The target was the TfoX C-terminal domain-containing protein from unclassified Armatimonadota.

Target sequence: MPHRTPLTDETPVAELWNLSDLTAGWLNELGIHTHGQLAEADLYELWAELKVRHRQVSKLMFYAVWGAVHNCHWQEVPPSEKDAFEAWRATVK

Starting minibinder sequence: MKKSKKLNDKEMSNELISIIFSILDSMIAEGISEDDIDDIDLDEFGKMPPEQIKEYLRKYLRRKRKK

The predicted pose of the binder on its target:
């Protein structure tokens, strides 16, 4: 665990954990190109916009961007964060 | 690149997420509802090697299509 590569604000989103050319491209469409920009975004609103634009987006994408921000594998998202996302998502129709 | 299957853990996670989303798009094109893709049990993926997740998701797609 302590051997994760440190992030900078300038790290391109395609180089973050859980993200790739496909998903980085989705973020680029929204003006998010670097870790610093992703870390400043409201991840719930980001997820909602991604879902509107890309029908295959699911809770996995929230886990992916959360991990990208926090420099961890998407399976390492804390259960409390997963629960909060689902509670928020239930209020948005 | 002469290495065909040797990815580090980060590269495997990144590639798998991309593959998963491509498969989900195909599932929707084949008639699986967007709501059904949110029912996929992501905790099951945490118990599998990345190469098995691709096969698991394809089996999951086939199961959903049998409605």
């Amino acid at each position: 665990m302590p051997h994760r590569t440190p992030l900078t604000d300038e790290t391109p989103v395609a180089e973050l954990w859980n993200l790739s050319d496909l998903t980085a491209g989705w973020l680029n469409e929204l003006g998010i190109h670097t870790h610093g920009q992703l870390a400043e975004a409201d991840l719930y609103e980001l997820w909602a916009e991604l879902k509107v634009r890309h029908r295959q987006v699911s809770k996995l994408m929230f886990y992916a961007v959360w991990g990208a921000v926090h420099n961890c594998h998407w399976q390492e998202v804390p259960p409390s964060e997963k629960d909060a996302f689902e509670a928020w998502r239930a209020t948005v129709k | 690149m002469k290495k065909s299957k040797k990815l580090n853990d980060k590269e495997m996670s990144n590639e798998l997420i991309s593959i998963i989303f491509s498969i989900l798009d195909s599932m929707i094109a084949e008639g699986i509802s967007e709501d059904d893709i949110d029912d996929i049990d992501l905790d099951e993926f945490g118990k599998m090697p990345p190469e098995q997740i691709k096969e698991y998701l394809r089996k999951y797609l086939r199961r959903k299509r049998k409605k």

Every structure and every effect on binding described here came from computation, not from experiment.

The first variant carried the binder mutations N14->L, S18->D and E34->D, and its predicted binding fell below that of the starting design. Binder N14 had hydrogen bonded to the backbone of target L16, N18 and L19, which a leucine side chain cannot do. The variant could not be placed reliably on the target, however, so no single mutation could be blamed. The starting sequence remained the working design.

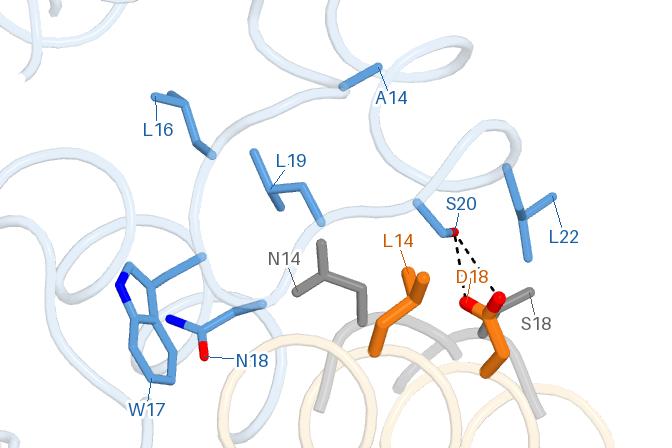
N14->L and S18->D beside target L16, N18, L19 and S20, with old side chains in gray, new ones in orange and target residues in blue. The close-ups each come from a single predicted structure, whose polar contacts are dashed; some don't hold up in repeat predictions, and the text doesn't count them.

By the model's reckoning, the S18->D and S22->R variant bound about as well as the working design. Both positions lay on the binder's first helix, at the rim of the interface. The aspartate settled against target S20, which the serine had only grazed, while the arginine just reached target L22. Neither mutation was kept.

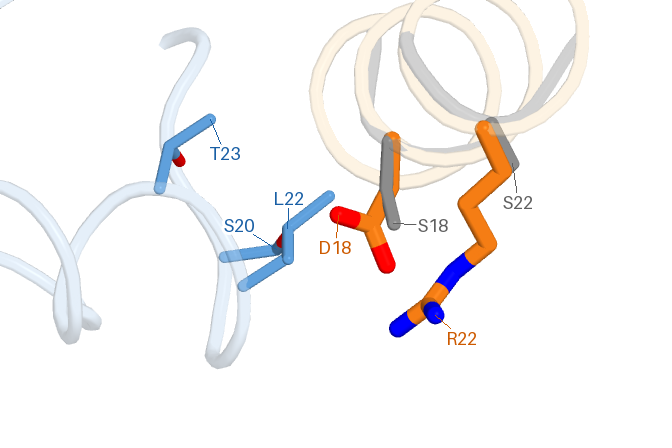
S18->D and S22->R near target S20, L22 and T23.

The I28->L variant was predicted to bind much like the working design and was set aside. Leucine lay against target R55 and Q56 just as isoleucine had, suggesting that either shape of this hydrophobic side chain could cover that part of the target loop.

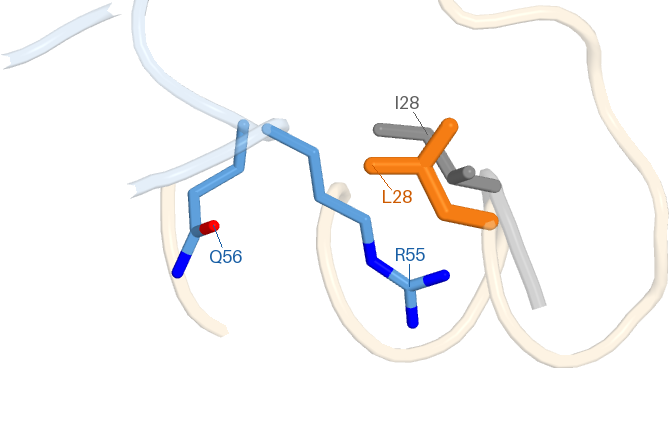
I28->L beside target R55 and Q56.

For E34->K with F45->M, the computed verdict was neutral, and the working design stood. On the binder's second helix, E34 had rested on target R55, whereas the like-charged lysine only brushed target K51 and R55. On the third helix, methionine lost the contacts of F45 with target W74 and Q75. Binder I37 gained a contact with target S58, so the losses were either offset or of little importance.

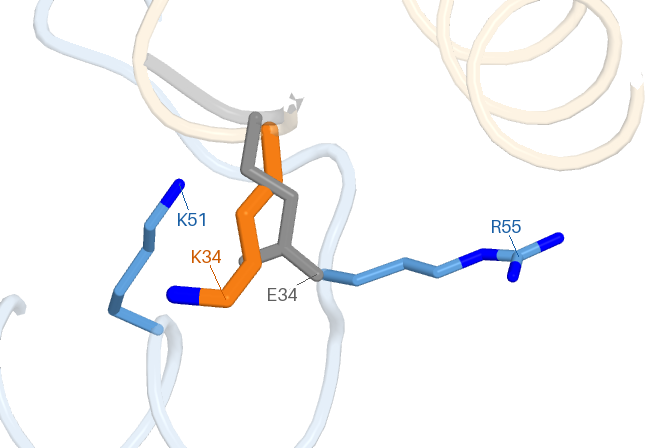
E34->K near target K51 and R55.

After D38->Y, modelled binding moved neither up nor down. Binder D38 had formed a salt bridge with target R89 and a hydrogen bond to the backbone of target K59. Tyrosine instead lay against target W47, S58, K59 and R89 and hydrogen bonded to E86 and R89. The broader contact apparently only made up for what was lost, and the aspartate stayed.

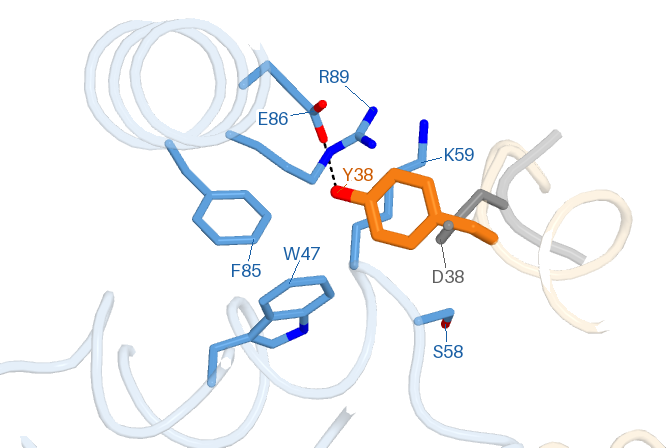
D38->Y among target W47, S58, K59, E86 and R89.

The model rated the I17->Y and D25->T variant a weaker binder than the working design, and it was dropped. Binder I17 had nestled among target N18, L60 and W74, while D25 had paired with the charge of target R55. A bulky ring may have crowded the first site, and threonine could not supply the charge at the second, but no trustworthy structure emerged to check either idea.

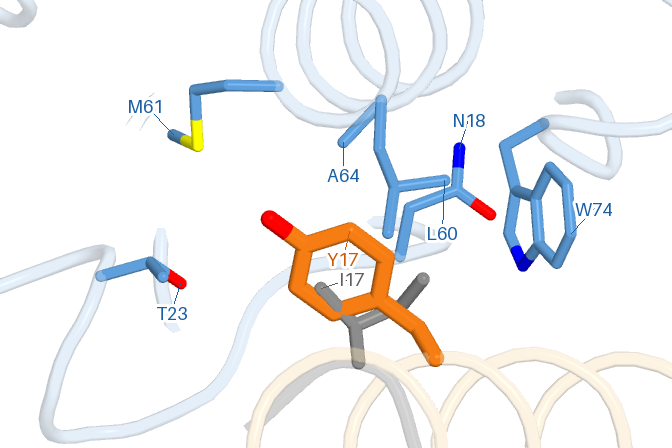
I17->Y among target N18, L60, A64 and W74.

The variant with K10->I, F21->W and I28->Y was predicted to bind far more weakly and was discarded. Binder K10 had hydrogen bonded to the backbone of target E15, F21 had filled a site lined by target T23, W26, Q56, L60 and M61, and I28 had covered target R55 and Q56. Larger aromatics might have kept the first helix from seating, although the new contacts were too uncertain to read.

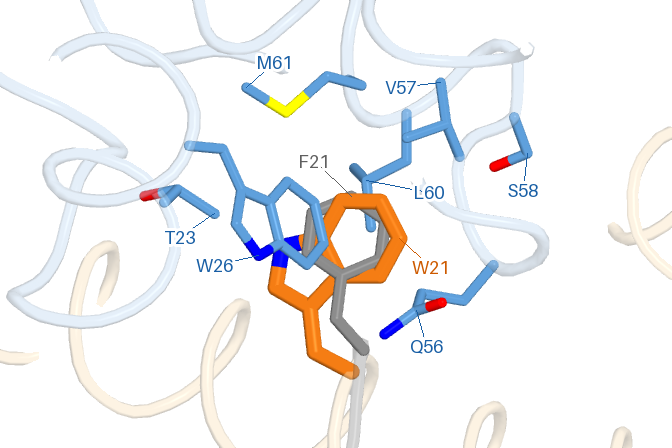
F21->W among target T23, W26, Q56, L60 and M61.

S13->A with E34->D drew a neutral verdict from the model, and the pair was not retained. Alanine kept the serine's packing against target W17 and H73, while a hydrogen bond to target N18 gave way to one between the binder backbone and target W74. The shorter acid at binder position 34 traded contact with target R55 for a salt bridge to K51. Binder I17 and I20 also reached target A64 and W74, respectively, with no net benefit.

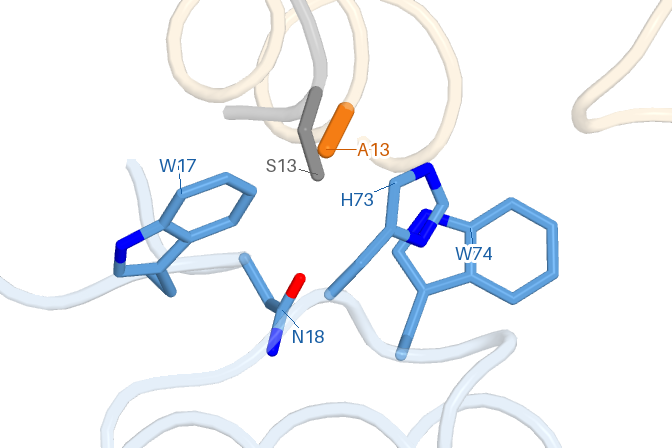
S13->A beside target W17, N18, H73 and W74.

With S18->V, D25->Y and I28->D, predicted binding dropped steeply, so the working design was unchanged. Tyrosine removed the acid that had paired with target R55, and aspartate put a charge where isoleucine had lain against target R55 and Q56. Disruption along this loop was a plausible cause, but the model found no dependable arrangement of the complex.

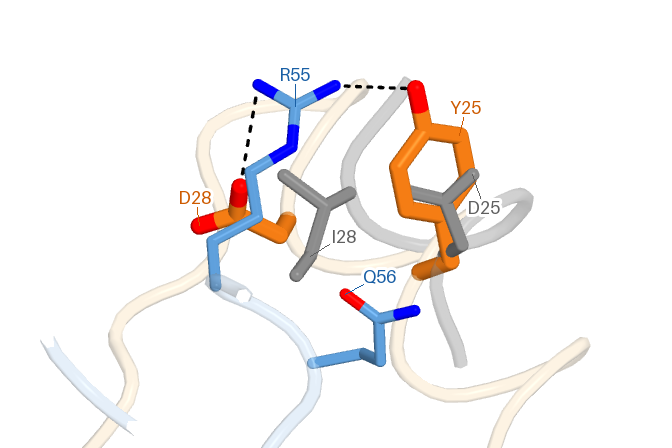
I28->D and D25->Y near target R55 and Q56.

By the model's reckoning, the S18->D, F45->V and K47->N variant was a stronger binder, and it became the working design. Binder D18 hydrogen bonded to target S20, and N47 to target Q75, where the lysine had made no lasting contact. Valine gave up the hold of F45 on target W74 and Q75, while binder I37 picked up target S58. The new hydrogen bonds may have secured the edges of the interface, though S18->D had brought no gain in earlier combinations.

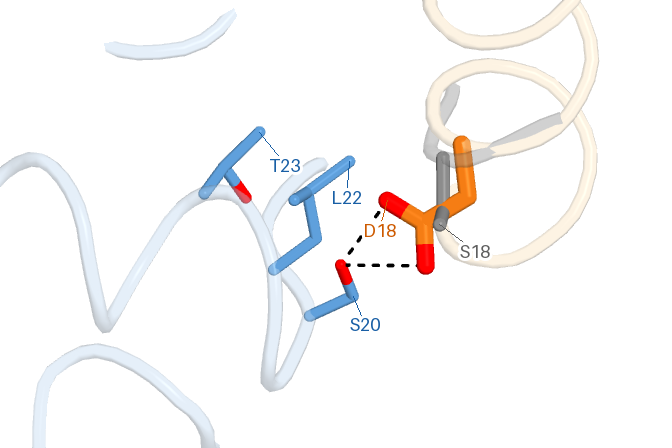
S18->D near target S20, L22 and T23.

The I17->T, D25->T and G46->H variant was predicted to be weaker than this new working design and was rejected. Binder T17 still touched target L60 but hydrogen bonded to W74 instead of packing against it. Binder T25 exchanged the salt bridge with target R55 for a hydrogen bond to Q56. The histidine bonded to target Q75 as binder N47 let go of it. The new hydrogen bonds seemingly did not repay the lost packing and charge pairing.

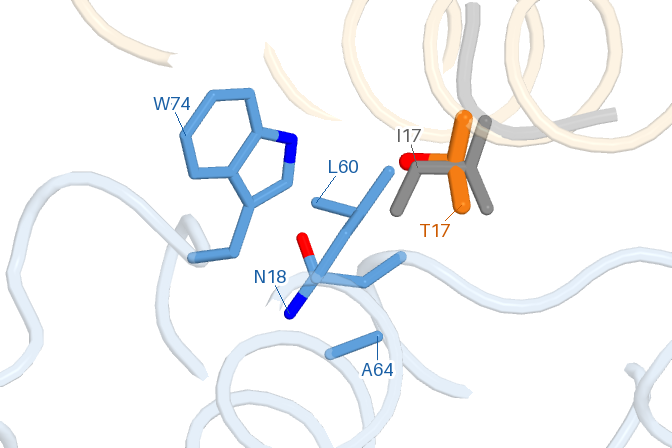
I17->T among target N18, L60, A64 and W74.

For I17->L, I37->W and N47->L, the computed verdict was a large loss, and none was kept. Leucine could not reproduce the side-chain hydrogen bond from binder N47 to target Q75, and tryptophan added much bulk where I37 had met target Q56 and S58. The branching at binder position 17 changed too, next to target L60 and W74. Without a credible bound structure, the cause remained open.

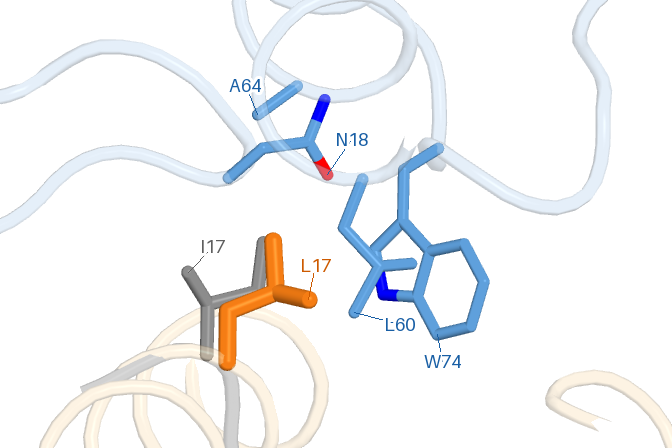
I17->L among target N18, L60, A64 and W74.

After F21->N, E34->Q and L42->M, modelled binding moved upward, and all three entered the working design. Binder Q34 replaced a salt bridge to target K51 with hydrogen bonds to K51 and the backbone of R55. Binder N21 retained only target W26 and Q56 from the phenylalanine's site, and M42 kept target K59 and L60 but lost Y63 and W74. Binder D25 and D38 also shed some interactions. With so much given up, the contacts did not readily explain the gain.

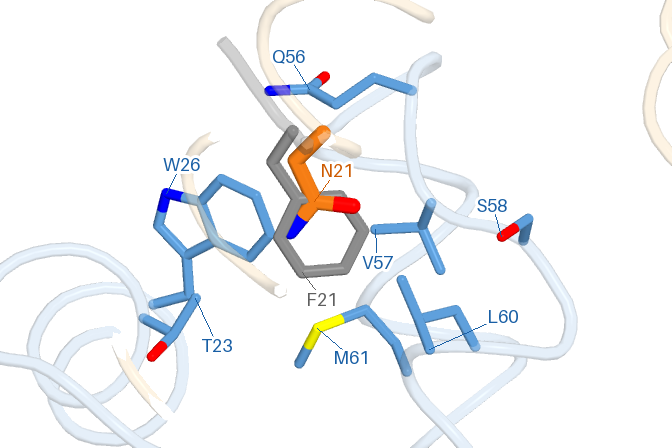
F21->N among target T23, W26, Q56, L60 and M61.

The model judged the Q34->M variant about as good a binder as the working design. Methionine lost the hydrogen bonds to target K51 and R55 and leaned on target S58 instead, which suggested that those bonds were replaceable. Glutamine was retained.

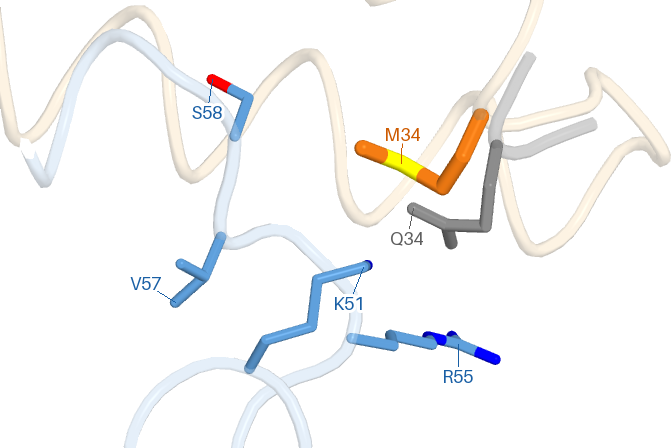
Q34->M near target K51, R55 and S58.

The Q34->Y, D38->W and I40->E variant was a weaker binder in the prediction and was not carried forward. Tyrosine touched target K51 without the glutamine's hydrogen bonds. Binder D38 and the loop residue I40 had both bonded through their backbones to target K59, and D38 had paired with target R89, but neither replacement held a stable contact. Binder N47 also lost target Q75. New contacts elsewhere, including a salt bridge from binder D43 to target K59 in place of K82, apparently fell short.

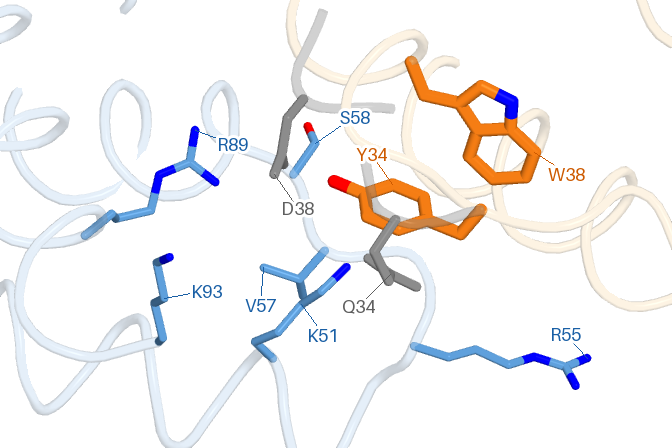
Q34->Y and D38->W near target K51, R55, R89 and K93.

I17->M, L24->V and D25->E together produced a computed loss, leaving the working design in place. Methionine lay against target L60, A64 and W74 but left N18, and valine rested on target Q56. Glutamate kept the negative charge yet lost the salt bridge to target R55, a hint that side-chain length mattered there. Binder Q34 also lost its hydrogen bonds and D38 its pairing with target R89, so the cost may have been spread widely.

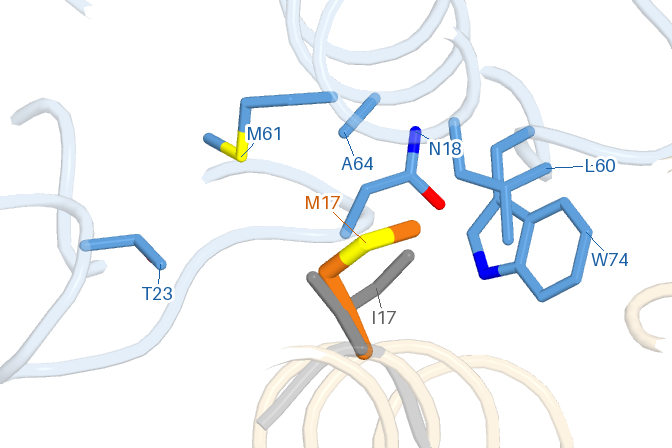
I17->M among target N18, L60, A64 and W74.

With S13->A alone, predicted binding rose sharply, and the mutation joined the working design. As before, alanine packed against target W17 and H73, and a backbone hydrogen bond to target W74 replaced the serine's bond to N18. Binder K10 and N21 lost touch with target L16 and W26, respectively. A small nonpolar side chain may have seated the helix better against the aromatic rings. The same mutation had been neutral alongside E34->D in the starting design, so its benefit seemed to depend on the surrounding sequence.

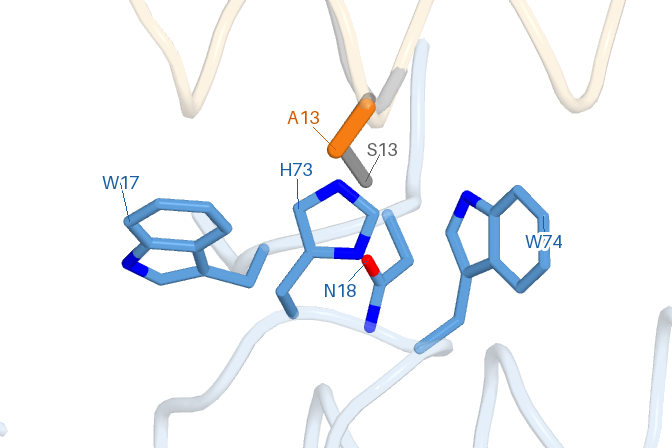
S13->A beside target W17, N18, H73 and W74.

By the model's reckoning, the N14->L and I17->V variant bound more strongly than the working design, and both mutations were adopted. Leucine gave up the hydrogen bonds to the target backbone and lay along target N18, L19 and S20. Valine kept target L60 and W74 while releasing N18 and A64. N14->L had earlier been part of a losing variant; perhaps the smaller valine, one helical turn away, now made room for it, but neither mutation was tested alone.

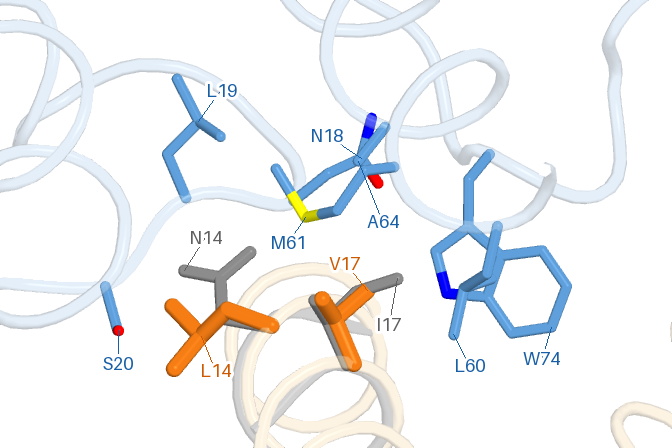
I17->V and N14->L among target N18, L19, S20, L60 and W74.

The I20->V and I28->L variant was predicted to be a weaker binder and was not kept. Valine still touched target L60, and leucine reached target Q56 as well as R55. Binder Q34 and I40 lost their hydrogen bonds to target K51 and K59, respectively, although other contacts formed. Since I28->L alone had been neutral, the smaller side chain at binder position 20 was the likelier cause, but that earlier comparison had used a different background.

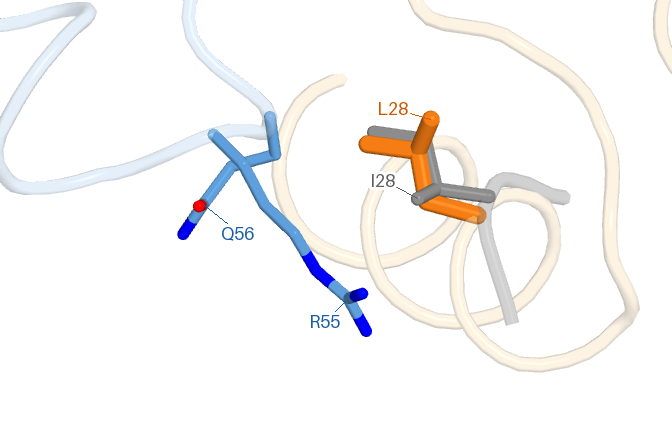
I28->L beside target R55 and Q56.

The best design overall therefore carried S13->A, N14->L, I17->V, S18->D, F21->N, E34->Q, L42->M, F45->V and K47->N. It was predicted to bind far better than the start, and its interface was modelled with confidence.

Final sequence: MKKSKKLNDKEMALELVDIINSILDSMIAEGISQDDIDDIDMDEVGNMPPEQIKEYLRKYLRRKRKK

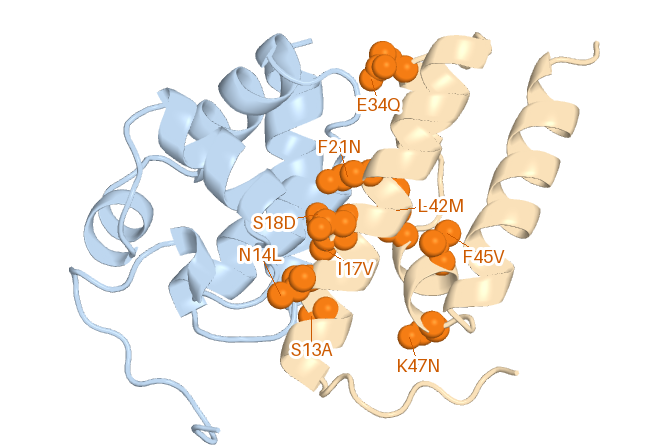
The whole final complex, with the target in pale blue, the binder in pale orange and the side chains that differ from the start as orange spheres.

Against this target, the predictions favored a first helix with a compact, nonpolar face. That meant alanine at binder position 13 against target W17 and H73, the only gain traced to a single mutation, and leucine at 14 along target N18 to S20, paired with valine at 17 against target L60 and W74. Isoleucine at binder position 20 also covered target L60, while position 21 did not need an aromatic ring and accepted asparagine beside target Q56.

Around that face, the predictions favored short acids and amides. Binder D25 paired with target R55, D38 with target R89 and K93, D35 with target K93, and D43 with target K82. Binder D18 and N47 hydrogen bonded to target S20 and Q75, respectively, and target K59 was held by the binder backbone at positions 38 and 40 and by the side chain of M42. Binder positions 34 and 45 tolerated varied chemistry, and position 38 accepted tyrosine.

The predictions disfavored every variant that replaced binder D25, put anything but isoleucine or valine at position 17, or introduced tryptophan at 21, 37 or 38. The same held for tyrosine or aspartate at 28 and valine at 20. Each of these came with other mutations, so they marked changes to approach with caution, with their individual costs unresolved.